Engineer: The target is TFB5, a subunit of the general transcription and DNA repair factor IIH, from Sordariomycetes. The site spans its strands and nearby loops and helices.

The target sequence is: MPRAIRGVLIECDPSIKSIIVNIDSKNHDYIIEDLDEERVVVKENMVALLKQKLEDRLKENLPPAQNQAPSEDEKDKNPTASQTQASPSPSP

The starting minibinder, 85 residues long, is: DDDRIRFVFAFDLINAADADPSSVINSLTSQVSVLRRLKRRSKRAARALLRVFRRHLRRLRRAHPEVAGEIEELMEQMEEILESD

Predicted starting complex, target first:
Amino acid sequence: MPRAIRGVLIECDPSIKSIIVNIDSKNHDYIIEDLDEERVVVKENMVALLKQKLEDRLKENLPPAQNQAPSEDEKDKNPTASQTQASPSPSP
Amino acid sequence: DDDRIRFVFAFDLINAADADPSSVINSLTSQVSVLRRLKRRSKRAARALLRVFRRHLRRLRRAHPEVAGEIEELMEQMEEILESD
């Protein structure tokens, strides 16, 4: 369908920009135009997948112990404050 | 890490062959604003984006002679943005 292609301008660190370019290099499915070291235009319909792949790449470099208690509800924000320690991640 | 990535703005890149004239003009008006904002952040990036916009505008101008004059005026506005200051 000859339609407009919606682009999203992403601004990010050069290190993240390099990862995005690497992800795109396989099939060139994501980047419409590489603007500079910190900016790139990507296809809007690919943004969600790009974010997922980028998070996967960045999590490979992060230790899994970096976790404050968002998964456990030891606070009273939910009505059942210490309903369980249902956090699947190890405690910090 | 998601905080290191900003999704600044979205805009349309219209396929020249089949875009309807009203969509063309609306998209171009949006692109002028995007270009102005990007120039304030990086003139080099704004020039690169203008090259993308010009490529599409040339196709649109050929495909839509009924608004070619309006397209030319918008192209000139974009170029003046990069020449200002």

Analyst: All structures and effects here come from computation, not experiment.

Engineer: True or false: the binder mutant with D1E and I5V would outperform the start.

Analyst: False, they are predicted to tie. Both loop changes are conservative, and neither design has a reliable placement on the target. The start remains the working design.

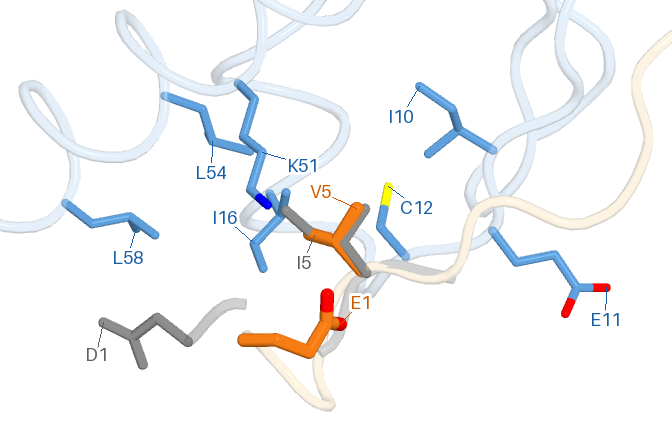
Binder changes I5V and D1E near target I10, C12 and K51, with old side chains gray, new ones orange and target residues blue. Here and below, any dashes link polar atoms that lie close in one sampled model; the text follows the consensus of the predictions, so the two can differ.

Engineer: What do F11Q and I14K do to the interaction?

Analyst: They loosen it, by prediction, and are dropped. Both make hydrophobic strand positions polar, possibly removing useful packing surface, though the docking is too uncertain to tell.

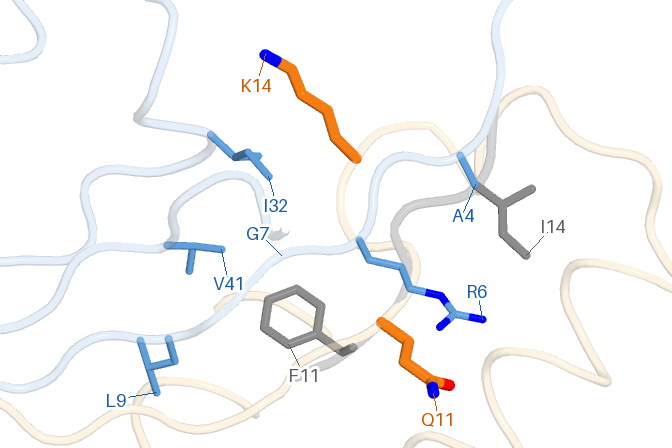
F11Q and I14K near target A4, G7 and V41.

Engineer: Does A10K retain, exceed or fall short of the working design's binding?

Analyst: It retains the predicted binding. The new strand lysine forms a salt bridge with target E44, but brings no overall benefit and is not kept.

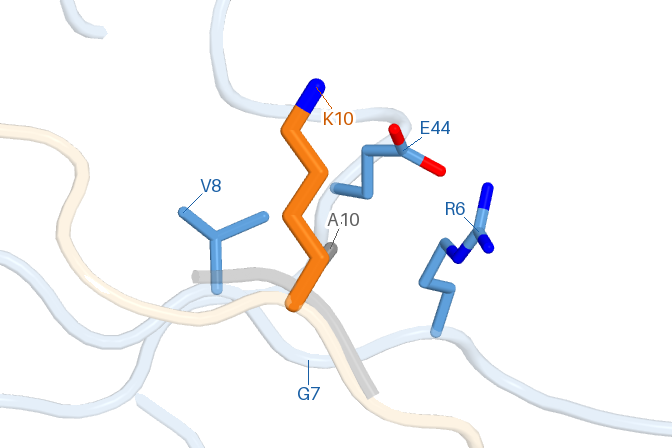
A10K near target V8 and E44.

Engineer: Sort F9Y with I14Y: stronger binder, weaker binder or no change.

Analyst: No change is predicted. With two tyrosines on its strand, the binder still finds no definite position, so the working design stands.

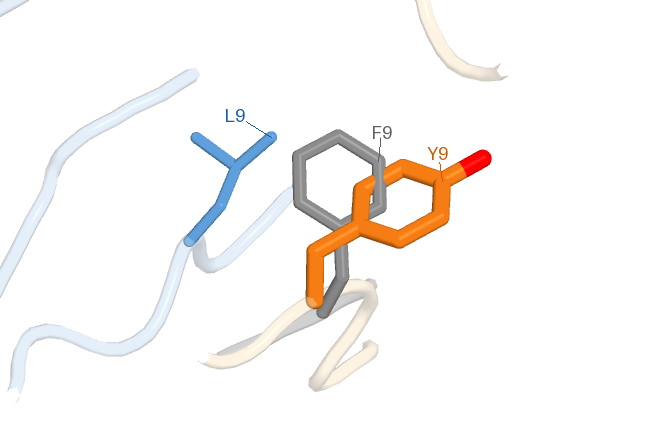
F9Y beside target L9.

Engineer: Do D12R and L49A weaken or strengthen the grip?

Analyst: They weaken the modelled grip and are dropped. One reverses a strand charge and the other trims a leucine in the second helix. No dependable contacts explain the loss.

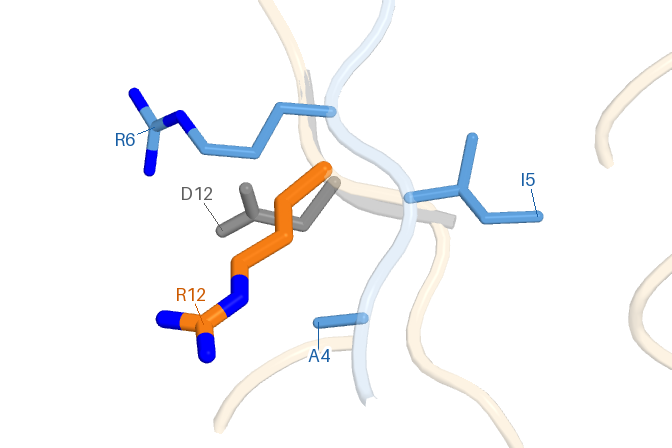
D12R near target A4, I5 and R6.

Engineer: True or false: F7Y with V8A would outperform the working design.

Analyst: False, a tie is expected. Adding a hydroxyl and shrinking the neighboring strand residue leaves the docking unresolved, and neither is kept.

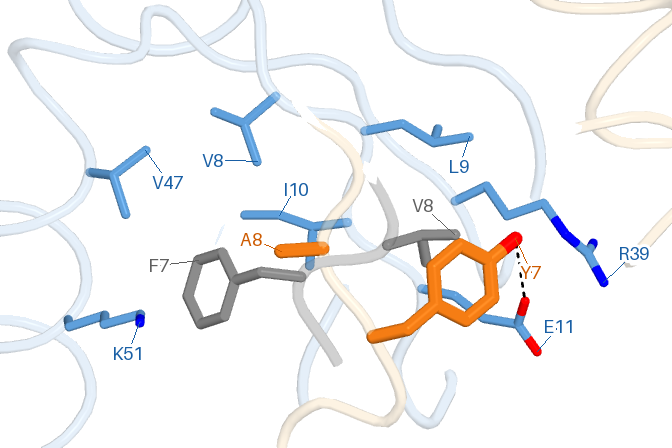
F7Y and V8A near target V8, L9 and K51.

Engineer: Say what L13F and A48V do to the interaction.

Analyst: Nothing notable is predicted. Larger hydrophobic side chains on the strand and second helix leave the placement uncertain, so the working design stays.

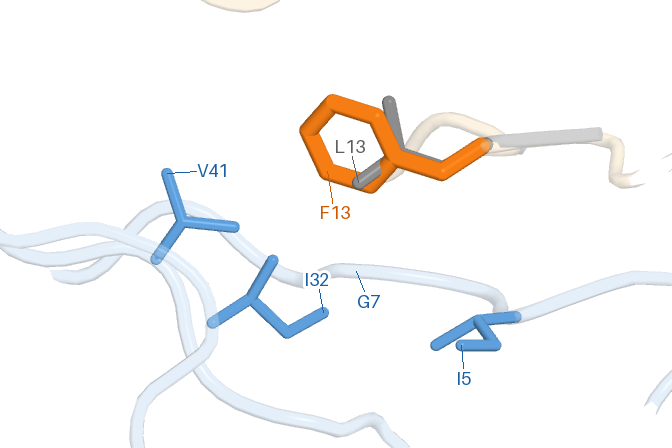
L13F near target I5, I32 and V41.

Engineer: Does R4N with R6K match, exceed or trail the working design?

Analyst: It matches it in computed binding and is set aside. Binder loop residue N4 rests against target I16, and K6 on the strand makes a backbone hydrogen bond with target E11, a bond that needs no particular side chain.

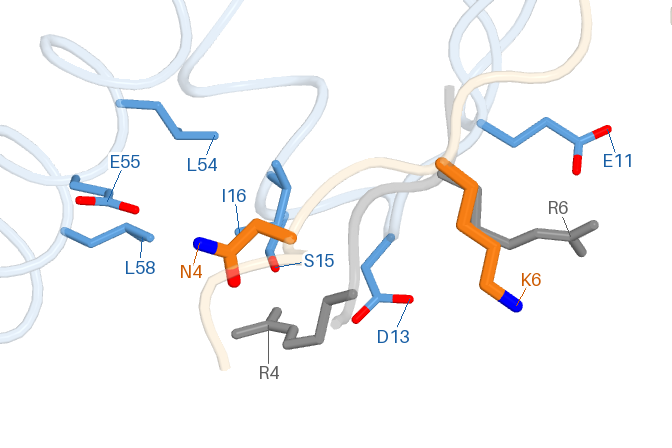
R4N and R6K near target E11 and I16.

Engineer: Is the mutant with A10I and D18E stronger, weaker or unchanged?

Analyst: Unchanged in prediction, and not kept. A bulkier strand residue and a longer loop acid still give no trustworthy arrangement.

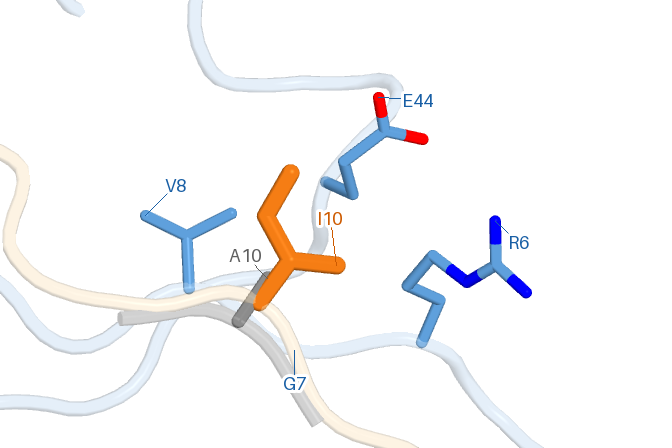
A10I near target G7, V8 and E44.

Engineer: Does F7E weaken or strengthen the grip?

Analyst: It strengthens the predicted grip, and this mutant becomes the working design. The previously unsettled strand now places E7 against target V8, in a salt bridge with target K51. Glutamate probably suits this spot because its carbon stem can pack while its tip pairs with lysine. Phenylalanine and tyrosine lack that charge.

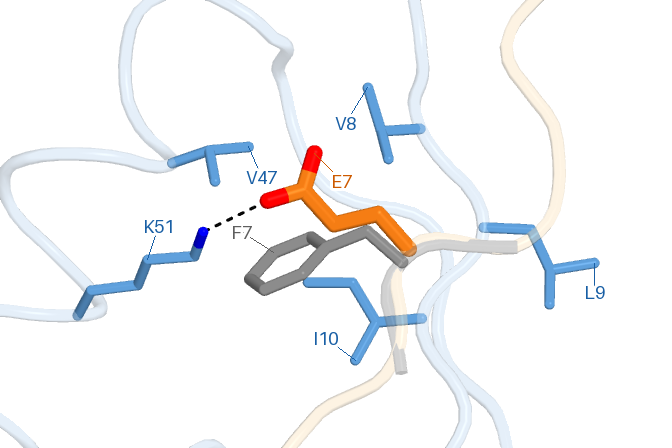
F7E near target V8 and K51.

Engineer: True or false: adding V8L and F9E would outperform that design.

Analyst: True, as modelled, and both carry forward. On the strand, L8 lies against target L9 and E11 as valine does, while E9 gives up phenylalanine's packing against target L9. Both keep backbone hydrogen bonds to that leucine. Binder L13 loses contact with target I32, and binder R41 its salt bridge with target E11, so the contacts don't explain the gain.

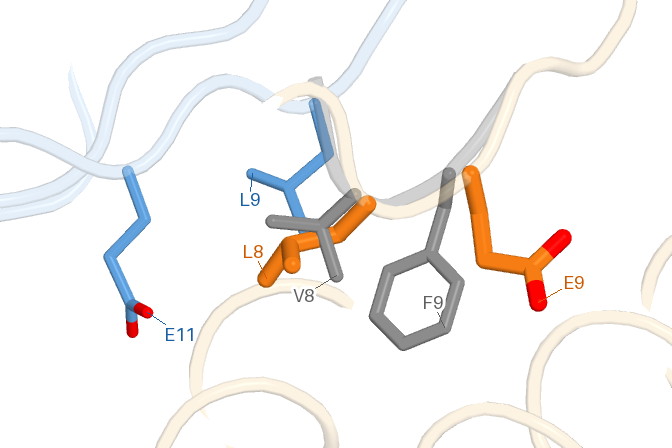
V8L and F9E beside target L9 and E11.

Engineer: What do D18E and S23E do to the interaction?

Analyst: They tighten the predicted interaction and are both kept. Binder loop residue 18 goes from grazing target M1, P2 and R3 to packing against R3. Position 23, in the first helix, goes from no lasting contact to packing and a salt bridge with that arginine. Long acidic side chains plausibly suit it, though neither change is isolated.

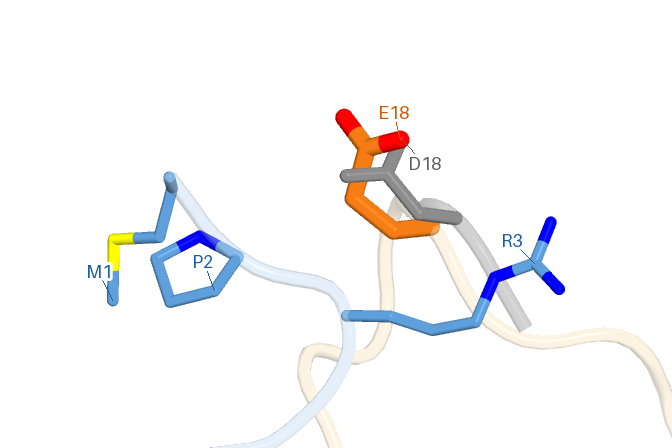
D18E near target M1, P2 and R3.

Engineer: Does L38Q with A45S retain, exceed or fall short of the working design's binding?

Analyst: It falls far short in prediction and is dropped. Beforehand, L38 in the binder's first helix sits against target L9, and A45 in the second skims target L9, E11 and R39. Afterward there is no reliable docking. Polar groups may be unwelcome beside that leucine, but either change could be responsible.

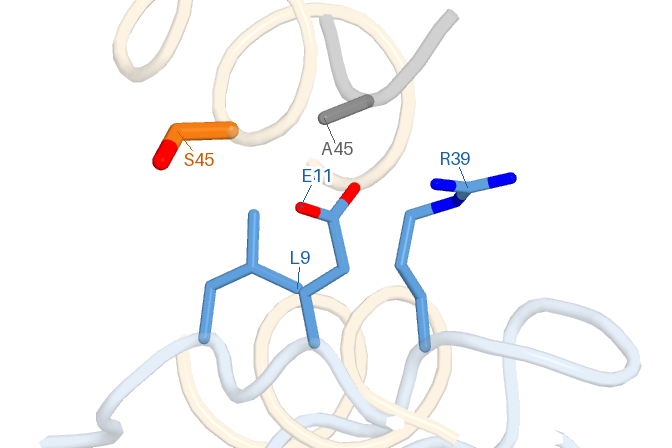
A45S laid onto the earlier design's pose, near target L9, E11 and R39.

Engineer: Sort L8Y: stronger, weaker or no change.

Analyst: No change in computed binding, so leucine stays. Tyrosine preserves this strand position's contacts and adds a hydrogen bond to target E11, while binder F11 gains packing with target V8. However, binder R6 loses its salt bridge to target E11, and binder E9 and L38 lose their backbone bond and packing, respectively, with target L9. The effects may cancel.

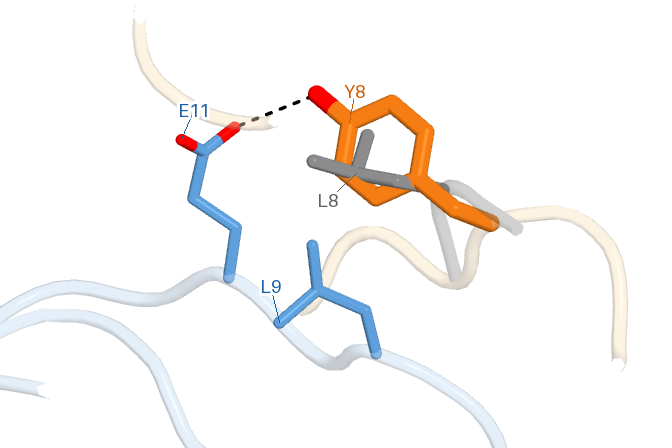
L8Y beside target L9 and E11.

Engineer: Do D2N and E23D weaken or strengthen the grip?

Analyst: Neither, the expected grip is essentially unchanged, and the working design stands. Binder loop residue 2 sheds a negative charge near target E55 and settles against target K51. The shorter D23 keeps the salt bridge with target R3 but loses the packing, while binder L13 regains target I32.

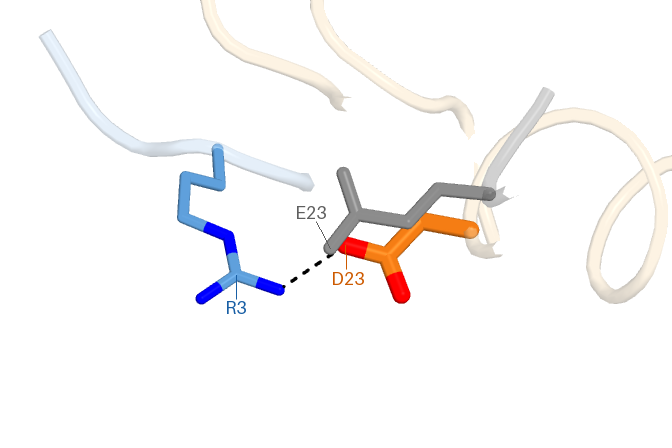
E23D beside target R3.

Engineer: True or false: D2N with A48L would outperform the working design.

Analyst: True, by prediction, and both are kept. N2 again removes the like charge near target E55, here only brushing target K51. In the second helix, L48 reaches target D36 as well as L35, which alanine already touches, although binder R51 loses its hydrogen bond to the L35 backbone. The earlier tie involving D2N suggests that leucine's broader packing helps, without isolating it.

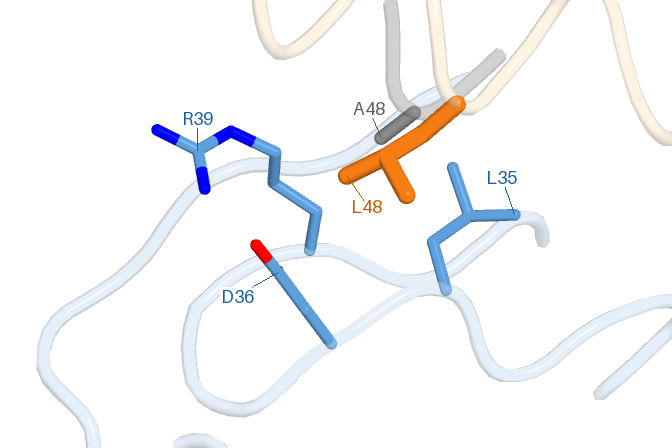
A48L near target L35, D36 and R39.

Engineer: Say what D1N and D20T do to the interaction.

Analyst: They tighten the modelled interaction and carry forward. Binder position 1 loses a faint contact with target E55, and neither new loop residue touches the target consistently. Binder I14 gains packing against target A4. Shedding negative charge may help, but direct contacts don't explain the result.

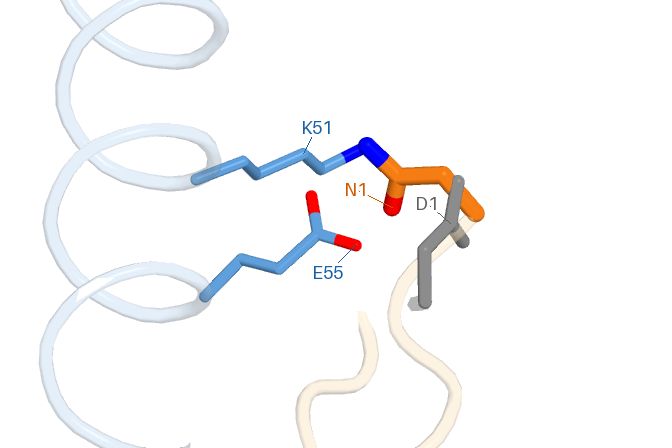
D1N near target K51 and E55.

Engineer: Does E9D with L13K retain, exceed or fall short of the working design's binding?

Analyst: Its predicted binding falls far short, and it is dropped. On the strand, D9 loses the backbone bond to target L9, while K13 keeps its bond to target I5 and adds a salt bridge with target E33. Binder A10 gains packing with target V8, L9 and V41, but binder F11 loses its backbone bond to target G7 and its packing against G7 and V41. Strand pairing appears disturbed, perhaps because aspartate fits strands poorly, though lysine could contribute too.

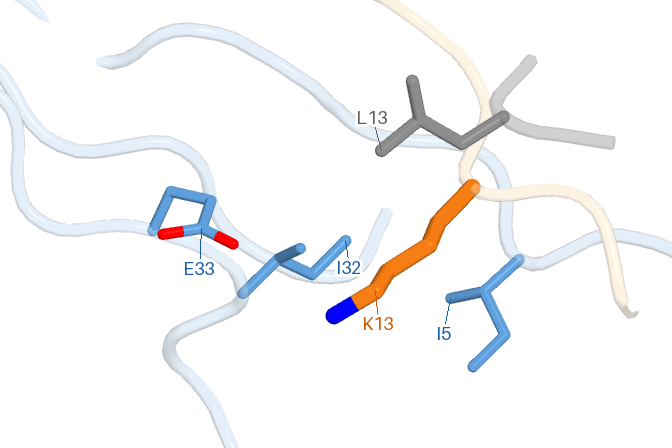
L13K near target I5, I32 and E33.

Engineer: Which design is best overall?

Analyst: The one carrying D1N, D2N, F7E, V8L, F9E, D18E, D20T, S23E and A48L. It is predicted to bind far better than the start, with a confidently modelled interface.

Its sequence is: NNDRIRELEAFDLINAAEATPSEVINSLTSQVSVLRRLKRRSKRAARLLLRVFRRHLRRLRRAHPEVAGEIEELMEQMEEILESD

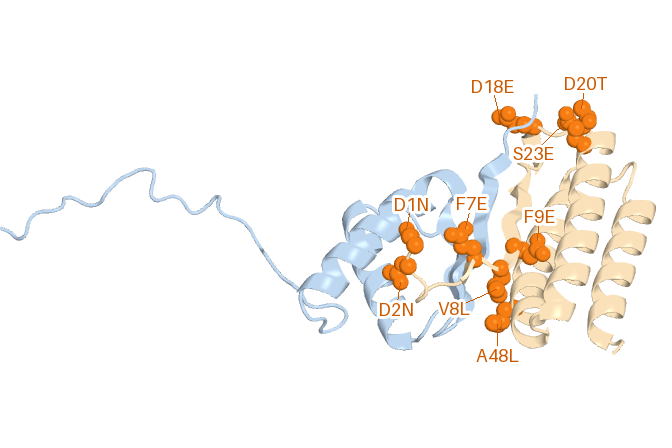
The final complex, with the target pale blue, the binder pale orange and side chains that differ from the start as orange spheres.

Engineer: What does this target want from a binder?

Analyst: The predictions favor an extended strand, with binder positions 6, 8, 9, 11, 13 and 15 bonding backbone to backbone along the target from E11 to R3. Complementary charges flank it: binder E7 with target K51, the only gain traced to a single change, and binder R6, D12 and R55 with target E11, R6 and E33, respectively. Glutamates at 18 and 23 are favored as a pair, ending up against target R3 and P2.

They also favor hydrophobic side chains at binder 8 and 38 against target L9, at 11 against target V41, at 14 against target A4, and at 48 against target L35, along with neutral loop residues at 1, 2 and 20.

They disfavor F11Q with I14K, D12R with L49A, and especially L38Q with A45S and E9D with L13K. An added salt bridge is not always a predicted gain, so preserving the strand pairing and its hydrophobic cover comes first.